# A nanobody against a bacterial YCII-related protein

The target is a bacterial YCII-related domain-containing protein, possibly one domain of a longer chain. The binder is a nanobody, a single antibody domain.

Target sequence: MAVNRKPTTVAASGLTKDEDVKEYVCLLTPVRETFLDDATDEENRIVEEHFRYLEDLLAKGRLILAGRCLDGPPGIVVFEAESADAAEGIMNNDPAVKAGIFRAEVHPYRVALLRSG

Starting nanobody: QVQLVESGGGLVQPGGSLRLSCAASGFTIDDYSMAWFRQAPGKEREGVSWLNGVFGLKTYVDSVKDRFTISRHNANNTVYLQMNMLKPEDTAIYYCAAGNPPGLSRGADAFDYWGQGTQVTVSS

Structure prediction before any mutation:
């Protein structure tokens, strides 16, 4: 019965487990080690564009949350997308990612608990 | 009540250093964008350095780059401005400012709370 633990893709319906993933997390890390300490005016402007990009995702109902660790490392962006490829596309279009200011690491994700509000 | 109190100003010769302190009470500085502004006689108040509350990003006006460093010390709820290689052009009253909610704007109108200022005079 071990073969039955992994369901077969139903070709007629087109539904697959991978196509059912709708939630993703992106870890955003500055590429430059000292970025937070010595950002240029241009880098600051691009980070402002990045913030606006996420505000737009929030307005469209795609963003679940965004934040950052206060002790340094990554920013966290939790959002919905139609597929892994679409999720990568959404983060690759982020102005700070496009400009090489942030490195993006995207993963399939499950929001298990979320405070109502 | 929200209060910002600056200290550490004074008279210094060109090339000297000063460290300004901005002690905050009534709020936690981590939740706010913090900034230093200055106003020289006969001039408009101008931004000097910012600590962005959203990203923790430090920025500086070009004229003080590589000479001034903004920092924070969360345990005593204080923001600092280390000023090195001071020039006569740095002579001004220096103001600490805080903005809530944290914003990306660096203009004075983005900041709701202001200290009373501390005088820095750079003179030979």
């Amino acid at each position: 019965m071990a073969v039955n633990r992994k369901p077969t893709t139903v070709a007629a319906s087109g539904l697959t487990k991978d196509e059912d993933v709708k939630e993703y997390v992106c870890l955003l890390t500055p590429v430059r080690e000292t970025f937070l300490d010595d950002a240029t005016d241009e880098e600051n402007r691009i980070v402002e564009e990045h913030f606006r990009y996420l505000e737009d995702l929030l307005a469209k109902g795609r963003l679940i949350l965004a934040g950052r660790c206060l002790d340094g490392p990554p920013g966290i962006v939790v959002f919905e997308a139609e597929s892994a490829d679409a999720a990568e596309g959404i983060m690759n279009n982020d102005p700070a990612v496009k400009a090489g200011i942030f490195r993006a690491e995207v993963h399939p994700y499950r929001v298990a608990l979320l405070r109502s509000g | 009540q929200v209060q910002l109190v600056e200290s550490g100003g004074g008279l210094v010769q060109p090339g000297g250093s000063l460290r300004l302190s901005c002690a905050a009470s009534g709020f936690t500085i981590d939740d706010y964008s913090m900034a230093w502004f200055r106003q020289a006689p006969g001039k408009e108040r101008e931004g000097v350095s910012w600590l962005n509350g959203v990203f923790g990003l430090k920025t500086y006006v070009d004229s003080v780059k590589d000479r001034f460093t903004i920092s924070r010390h969360n345990a005593n709820n204080t923001v600092y401005l280390q000023m090195n290689m001071l020039k006569p052009e740095d002579t001004a009253i220096y103001y600490c400012a805080a903005g809530n909610p944290p914003g990306l704007s660096r203009g004075a109108d983005a900041f709701d709370y202001w200290g009373q200022g501390t005088q820095v005079t750079v003179s030979s």

The site is mostly helical and runs from target Phe35 to Arg52, with Arg68 contributed by a strand. It mixes hydrophobic side chains (Phe35, Leu36, Val47, Phe51) with polar and acidic ones (Asp37, Asp41, Asn44, Glu48). The nanobody meets it mainly through its CDR2 and CDR3 loops. Numbering is sequential along each chain rather than by an antibody scheme.

Every structure and binding outcome here is a prediction, with no experimental measurement behind it. Each design makes replacements in the incumbent, the best nanobody so far, and is compared with it.

## F55N and L57Y

With F55N and L57Y, predicted binding falls far below the incumbent's. In the starting CDR2, Phe55 rests against target Val47, His50 and Phe51, while Leu57 touches target Phe35, Leu36, Ala39 and Asn44. The variant cannot be placed reliably, and the paired replacements leave the responsibility unclear.

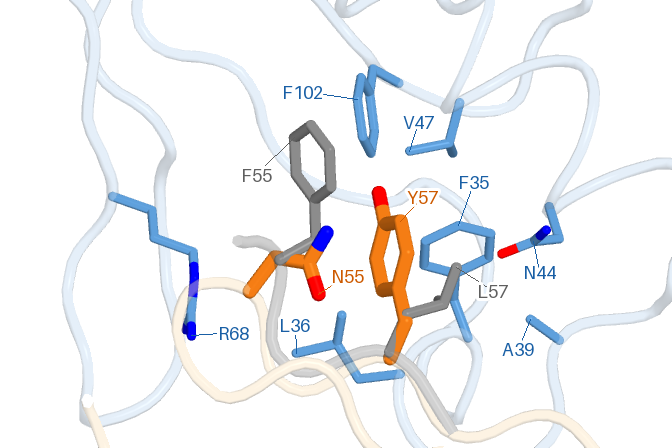
F55N and L57Y overlaid on the earlier pose, with old side chains gray, new ones orange and target residues, including Phe35, Leu36 and Val47, blue. These views use one predicted model apiece and draw its polar contacts as dashes; some don't hold up in repeat predictions, and the text doesn't count them.

## G56I

After G56I, the binder is predicted to hold the target more loosely. Its Gly56 only grazes target Leu36 and Arg68, and isoleucine adds just a glancing contact with target Leu70. The backbone hydrogen bond to Arg68 shifts from binder Val54 to Phe55, suggesting that the branched residue disturbs the loop.

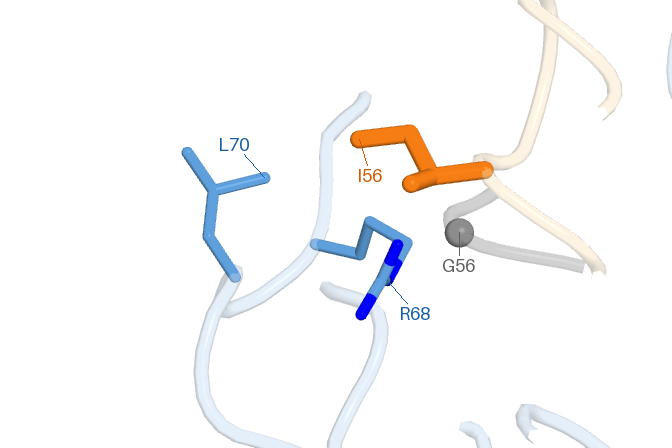
G56I beside target Arg68 and Leu70.

## R106S

R106S appears to compromise modelled binding. Arg106 in CDR3 forms a salt bridge with target Asp41, whereas serine makes no lasting contact. Losing a long, positive side chain beside that acid probably explains the cost.

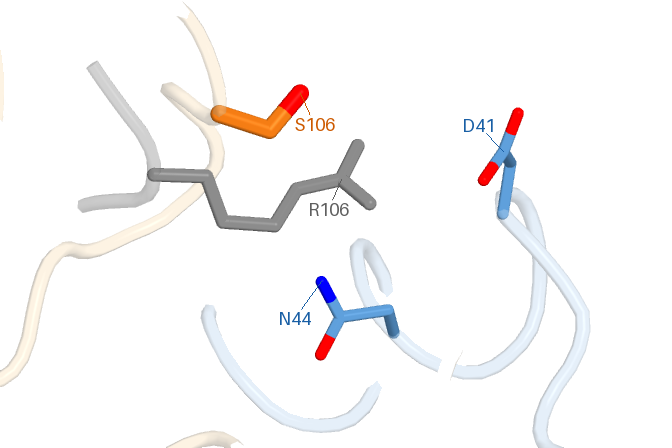
R106S with target Asp41 and Asn44.

## F55Y and R106S

For F55Y with R106S, the computed result is a large loss. No dependable pose emerges. Because R106S alone was less damaging, the hydroxyl added at binder position 55 may be unwelcome near target Val47 and Phe51, though it is not tested separately.

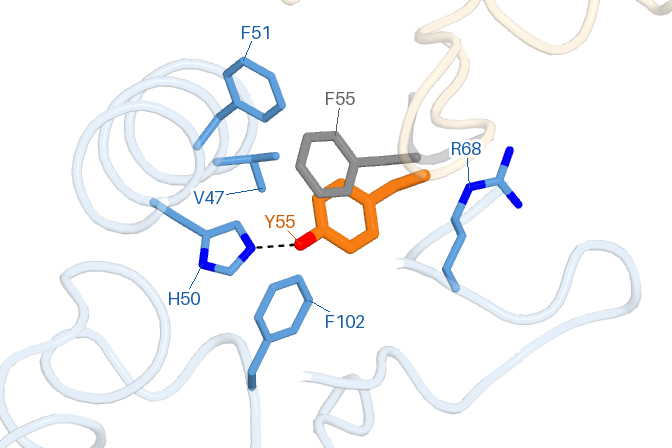
F55Y with target Val47, His50 and Phe51.

## G56K and L104R

After G56K and L104R, the predicted hold is much looser. Binder Leu104 lies against target Glu48, so arginine might seem a natural partner, but the complex is too uncertain to show any pairing. Either long, charged replacement could be responsible.

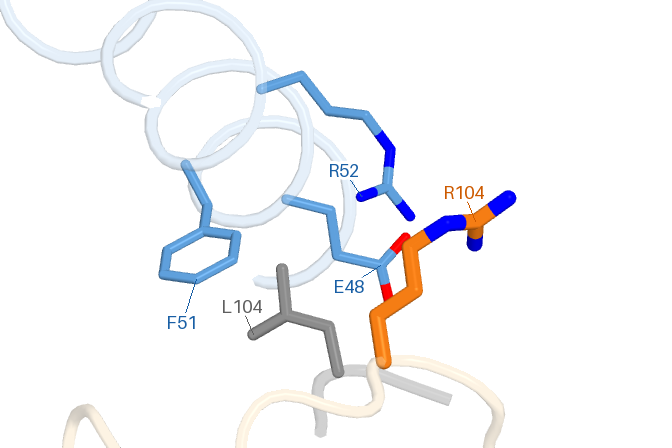
L104R overlaid on the earlier pose, near target Glu48, Phe51 and Arg52.

## L57S and L104I

L57S with L104I appears to weaken predicted binding severely, and no trustworthy pose results. Serine is probably too small to cover target Phe35 and Leu36 as binder Leu57 does, but isoleucine's different branching near target Glu48 may also matter.

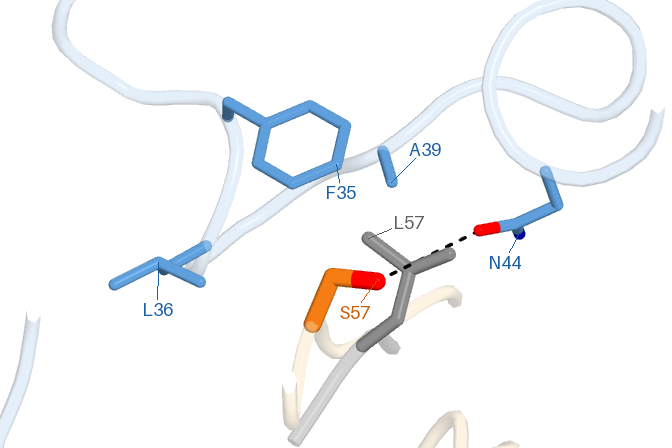
L57S with target Phe35, Leu36, Ala39 and Asn44.

## L104F and A110E

The L104F and A110E variant shows a predicted gain and becomes the incumbent. Binder Phe104 keeps the contact with target Glu48 and reaches target Phe51, while binder Asn52 gains a hydrogen bond to target Asn44. Neither alanine nor glutamate at binder position 110 touches the target consistently. The aromatic contact is a tempting explanation, but this pair cannot establish it.

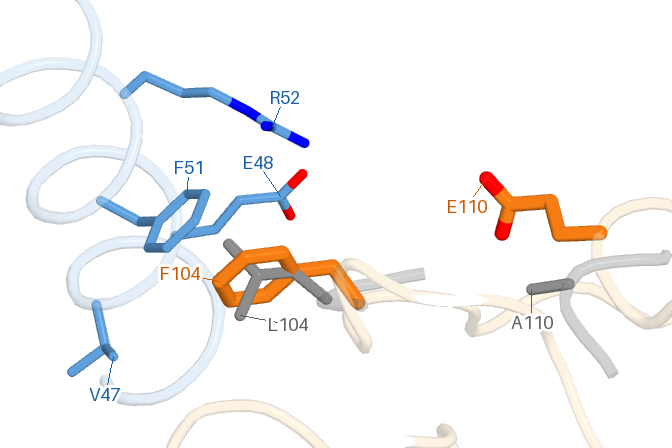
L104F and A110E, with target Val47, Glu48, Phe51 and Arg52.

## F55Q

After F55Q, the modelled grip is looser. Glutamine still touches target Val47 but loses His50, Phe51 and the backbone hydrogen bond to Arg68. A flexible amide seems a poor substitute for a flat ring against these aromatic neighbors.

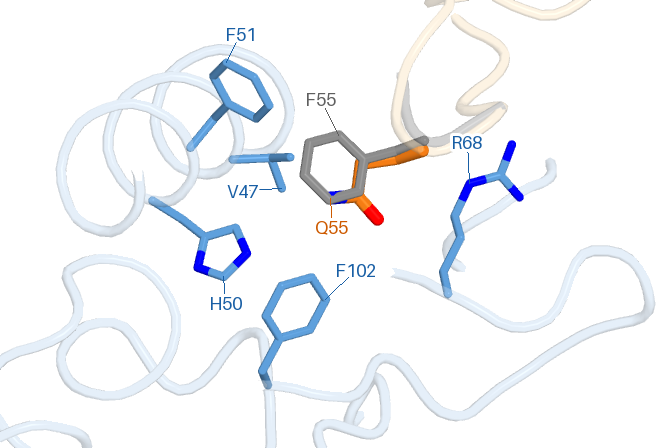
F55Q with target Val47, His50, Phe51 and Arg68.

## V54G

V54G appears to reduce predicted binding. Glycine keeps the backbone hydrogen bond to target Arg68 but loses valine's contact with target Phe51. The missing hydrophobic surface, or a floppier CDR2, could account for this.

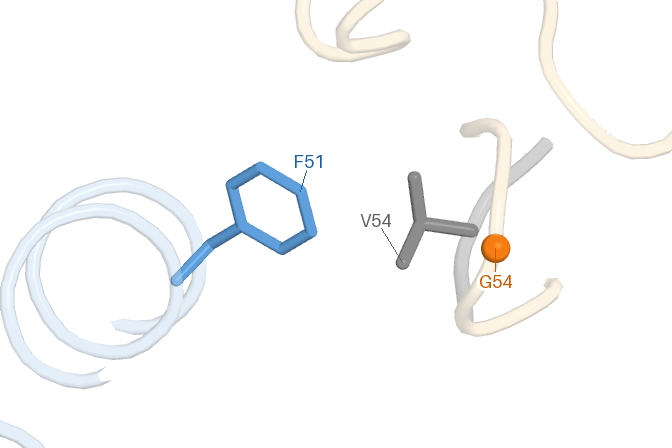
V54G beside target Phe51.

## N52L and F104M

For N52L with F104M, the prediction is a large loss, with no reliable placement. Leucine cannot reproduce the hydrogen bond from binder Asn52 to target Asn44, and methionine lacks the ring that met target Phe51. Their separate effects are unresolved.

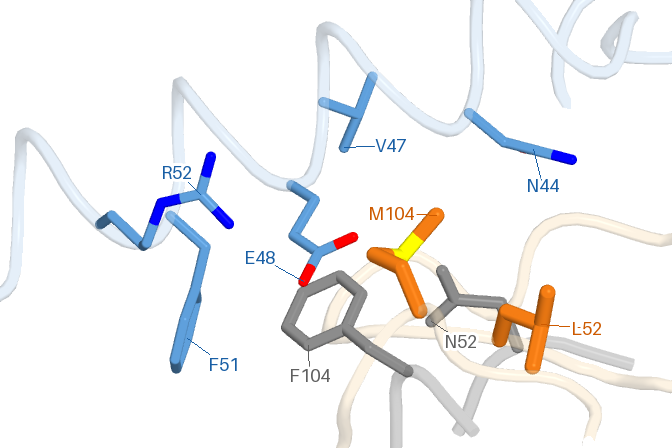
F104M and N52L, with target Asn44, Val47, Glu48 and Phe51.

## F104L

After F104L, the binder is expected to hold about as tightly as the incumbent, which stays. Leucine loses target Phe51 but keeps Glu48, touches Val47 and makes a backbone hydrogen bond to Asn44, while binder Asn52 loses its bond to that residue. This variant is the starting nanobody plus A110E, so the glutamate may have contributed to the earlier gain, for reasons the contacts do not reveal.

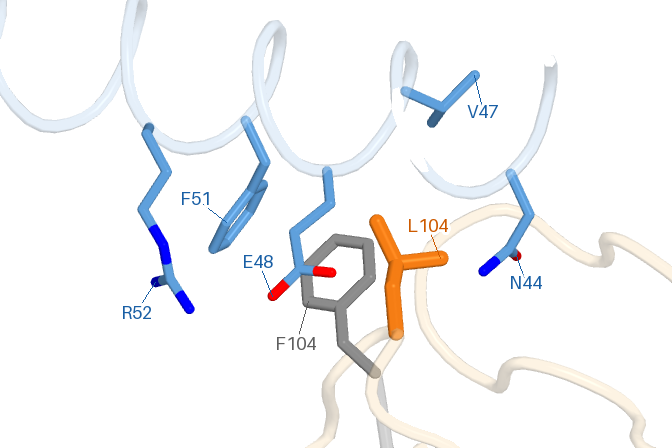
F104L with target Asn44, Val47, Glu48 and Phe51.

## S105D

S105D appears to boost predicted binding and is carried forward. Binder Ser105 had no steady contact, and aspartate sits near target Glu48, where like charges should repel. The benefit may be indirect: target Asn44 gains a backbone hydrogen bond from binder Phe104 and a contact with binder Leu57, while losing its bond to binder Asn52.

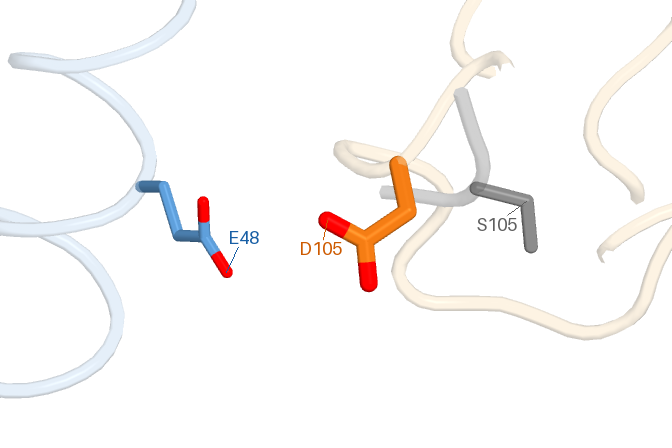
S105D near target Glu48.

## F104L and R106H

The F104L and R106H variant shows a large computed loss. Binder Leu104 keeps the backbone bond to target Asn44 but gives up Val47, Glu48 and Phe51. Binder His106 trades the salt bridge with target Asp41 for a hydrogen bond to Asn44. Leucine was tolerated before, but here both the surroundings and a second residue differ.

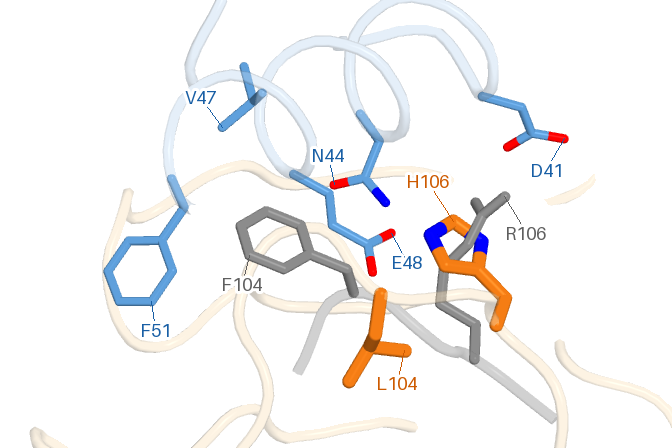
F104L and R106H with target Asp41, Asn44, Glu48 and Phe51.

## F104M

After F104M alone, the predicted hold is much looser. Methionine retains target Asn44, Val47 and Glu48 but loses Phe51. Binder Pro102 also leaves Phe51, and binder Leu57 leaves Asn44. Since leucine once lost Phe51 without penalty, this wider loosening around a flexible side chain may be the better explanation.

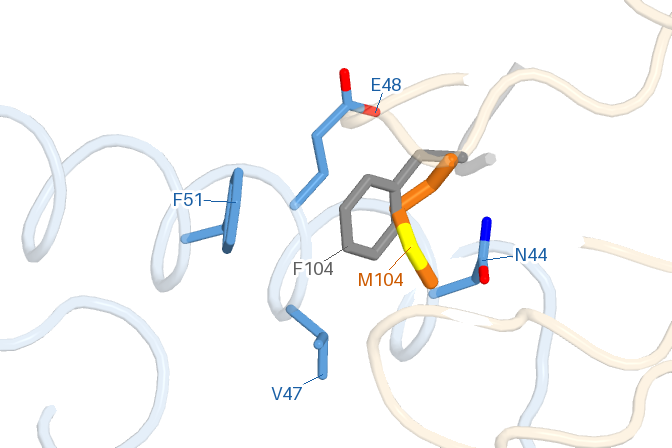
F104M with target Asn44, Val47, Glu48 and Phe51.

## F55W and F104W

F55W with F104W appears to compromise modelled binding badly. Binder Trp55 leaves target Phe51, keeps Val47, hydrogen-bonds to His50 and reaches Arg68, Gly75 and Phe102. Binder Trp104 keeps its side-chain contacts but loses the backbone bond to target Asn44, which binder Leu57 also leaves. The larger rings may distort the fit together, outweighing a salt bridge gained between binder Lys58 and target Asp37.

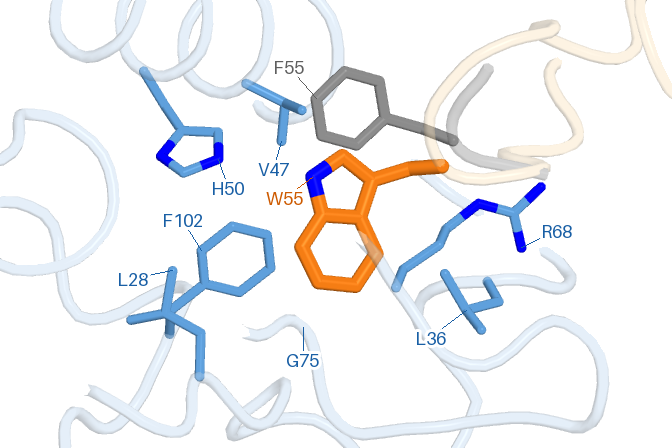
F55W with target Val47, His50, Arg68, Gly75 and Phe102.

## K58R and P102R

For K58R with P102R, the predicted result is a loss. Binder Arg58 preserves lysine's backbone bonds to target Leu36 and Ala39 and its contact with Asp37. Binder Arg102 still touches target Phe51 and adds a backbone bond to target Arg52. These contacts do not explain the decline, though losing proline's rigidity or adding positive charge near Arg52 might.

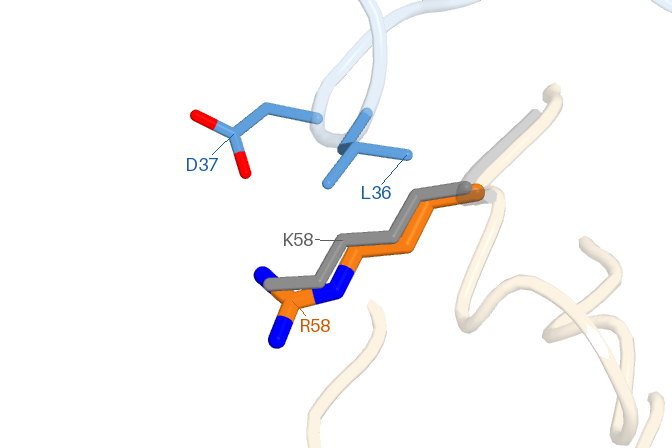
K58R with target Leu36 and Asp37.

## L57Y

After L57Y, the binder is predicted to hold more tightly, making this the new incumbent. Tyrosine keeps leucine's contacts with target Phe35, Leu36, Ala39 and Asn44, reaches Val47 and hydrogen-bonds to Asn44. A ring with a polar tip plausibly suits this mixed surface. The result casts suspicion on F55N in the first design, although the background has changed.

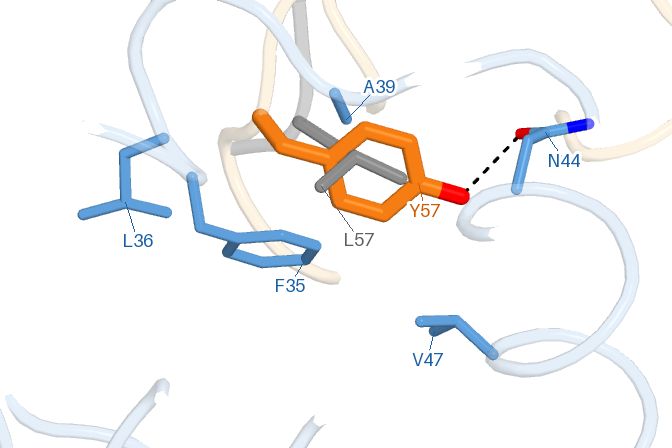
L57Y with target Phe35, Leu36, Ala39, Asn44 and Val47.

## Y57N

Y57N appears to cut predicted binding sharply. Asparagine still touches target Phe35, Leu36 and Ala39 and hydrogen-bonds to Asn44, but no longer lies against Asn44 or Val47. Binder Arg106 also loses its contact with Asn44, while binder Thr59 gains one. The hydrogen bond seems insufficient without hydrophobic bulk.

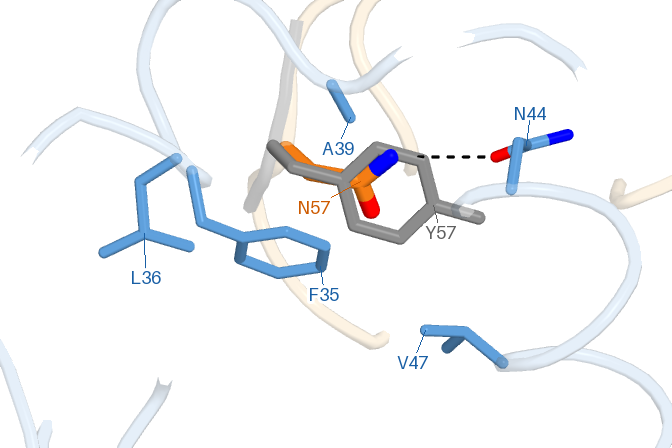
Y57N with target Phe35, Leu36, Ala39, Asn44 and Val47.

## The best design

The best nanobody carries L57Y, L104F, S105D and A110E. It is predicted to bind far better than the starting one, with a confidently modelled interface.

Final nanobody: QVQLVESGGGLVQPGGSLRLSCAASGFTIDDYSMAWFRQAPGKEREGVSWLNGVFGYKTYVDSVKDRFTISRHNANNTVYLQMNMLKPEDTAIYYCAAGNPPGFDRGADEFDYWGQGTQVTVSS

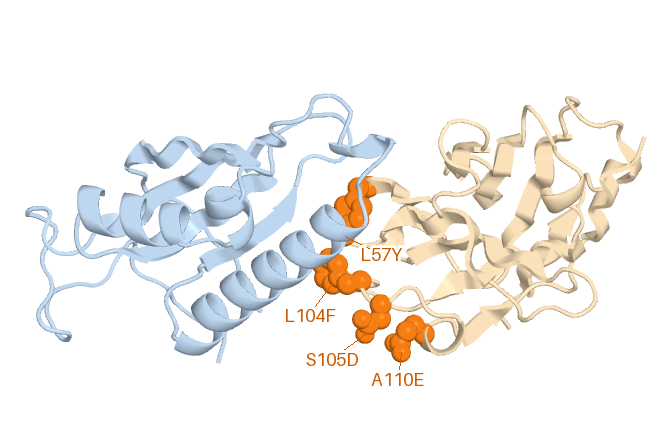
The final complex, with the target pale blue, the binder pale orange and the changed side chains as orange spheres.

## What this target wants

In CDR2, the predictions favor phenylalanine at binder position 55, against target Val47, His50 and Phe51, and tyrosine at 57, spanning target Phe35, Leu36 and Ala39 and bonding to Asn44. They favor keeping binder Val54 and Gly56, in a loop whose backbone bonds to target Arg68 and, through binder Lys58, to Leu36 and Ala39.

In CDR3, they favor phenylalanine at 104 against target Val47, Glu48 and Phe51, although leucine matches it in one background, and arginine at 106 paired with target Asp41. Binder Asp105, and possibly Glu110, seem to help indirectly.

The predictions argue against polar amides at binder positions 55 and 57, isoleucine at 56, methionine at 104, paired tryptophans at 55 and 104, and removing the charge at 106. They reward a close hydrophobic fit more consistently than an extra hydrogen bond.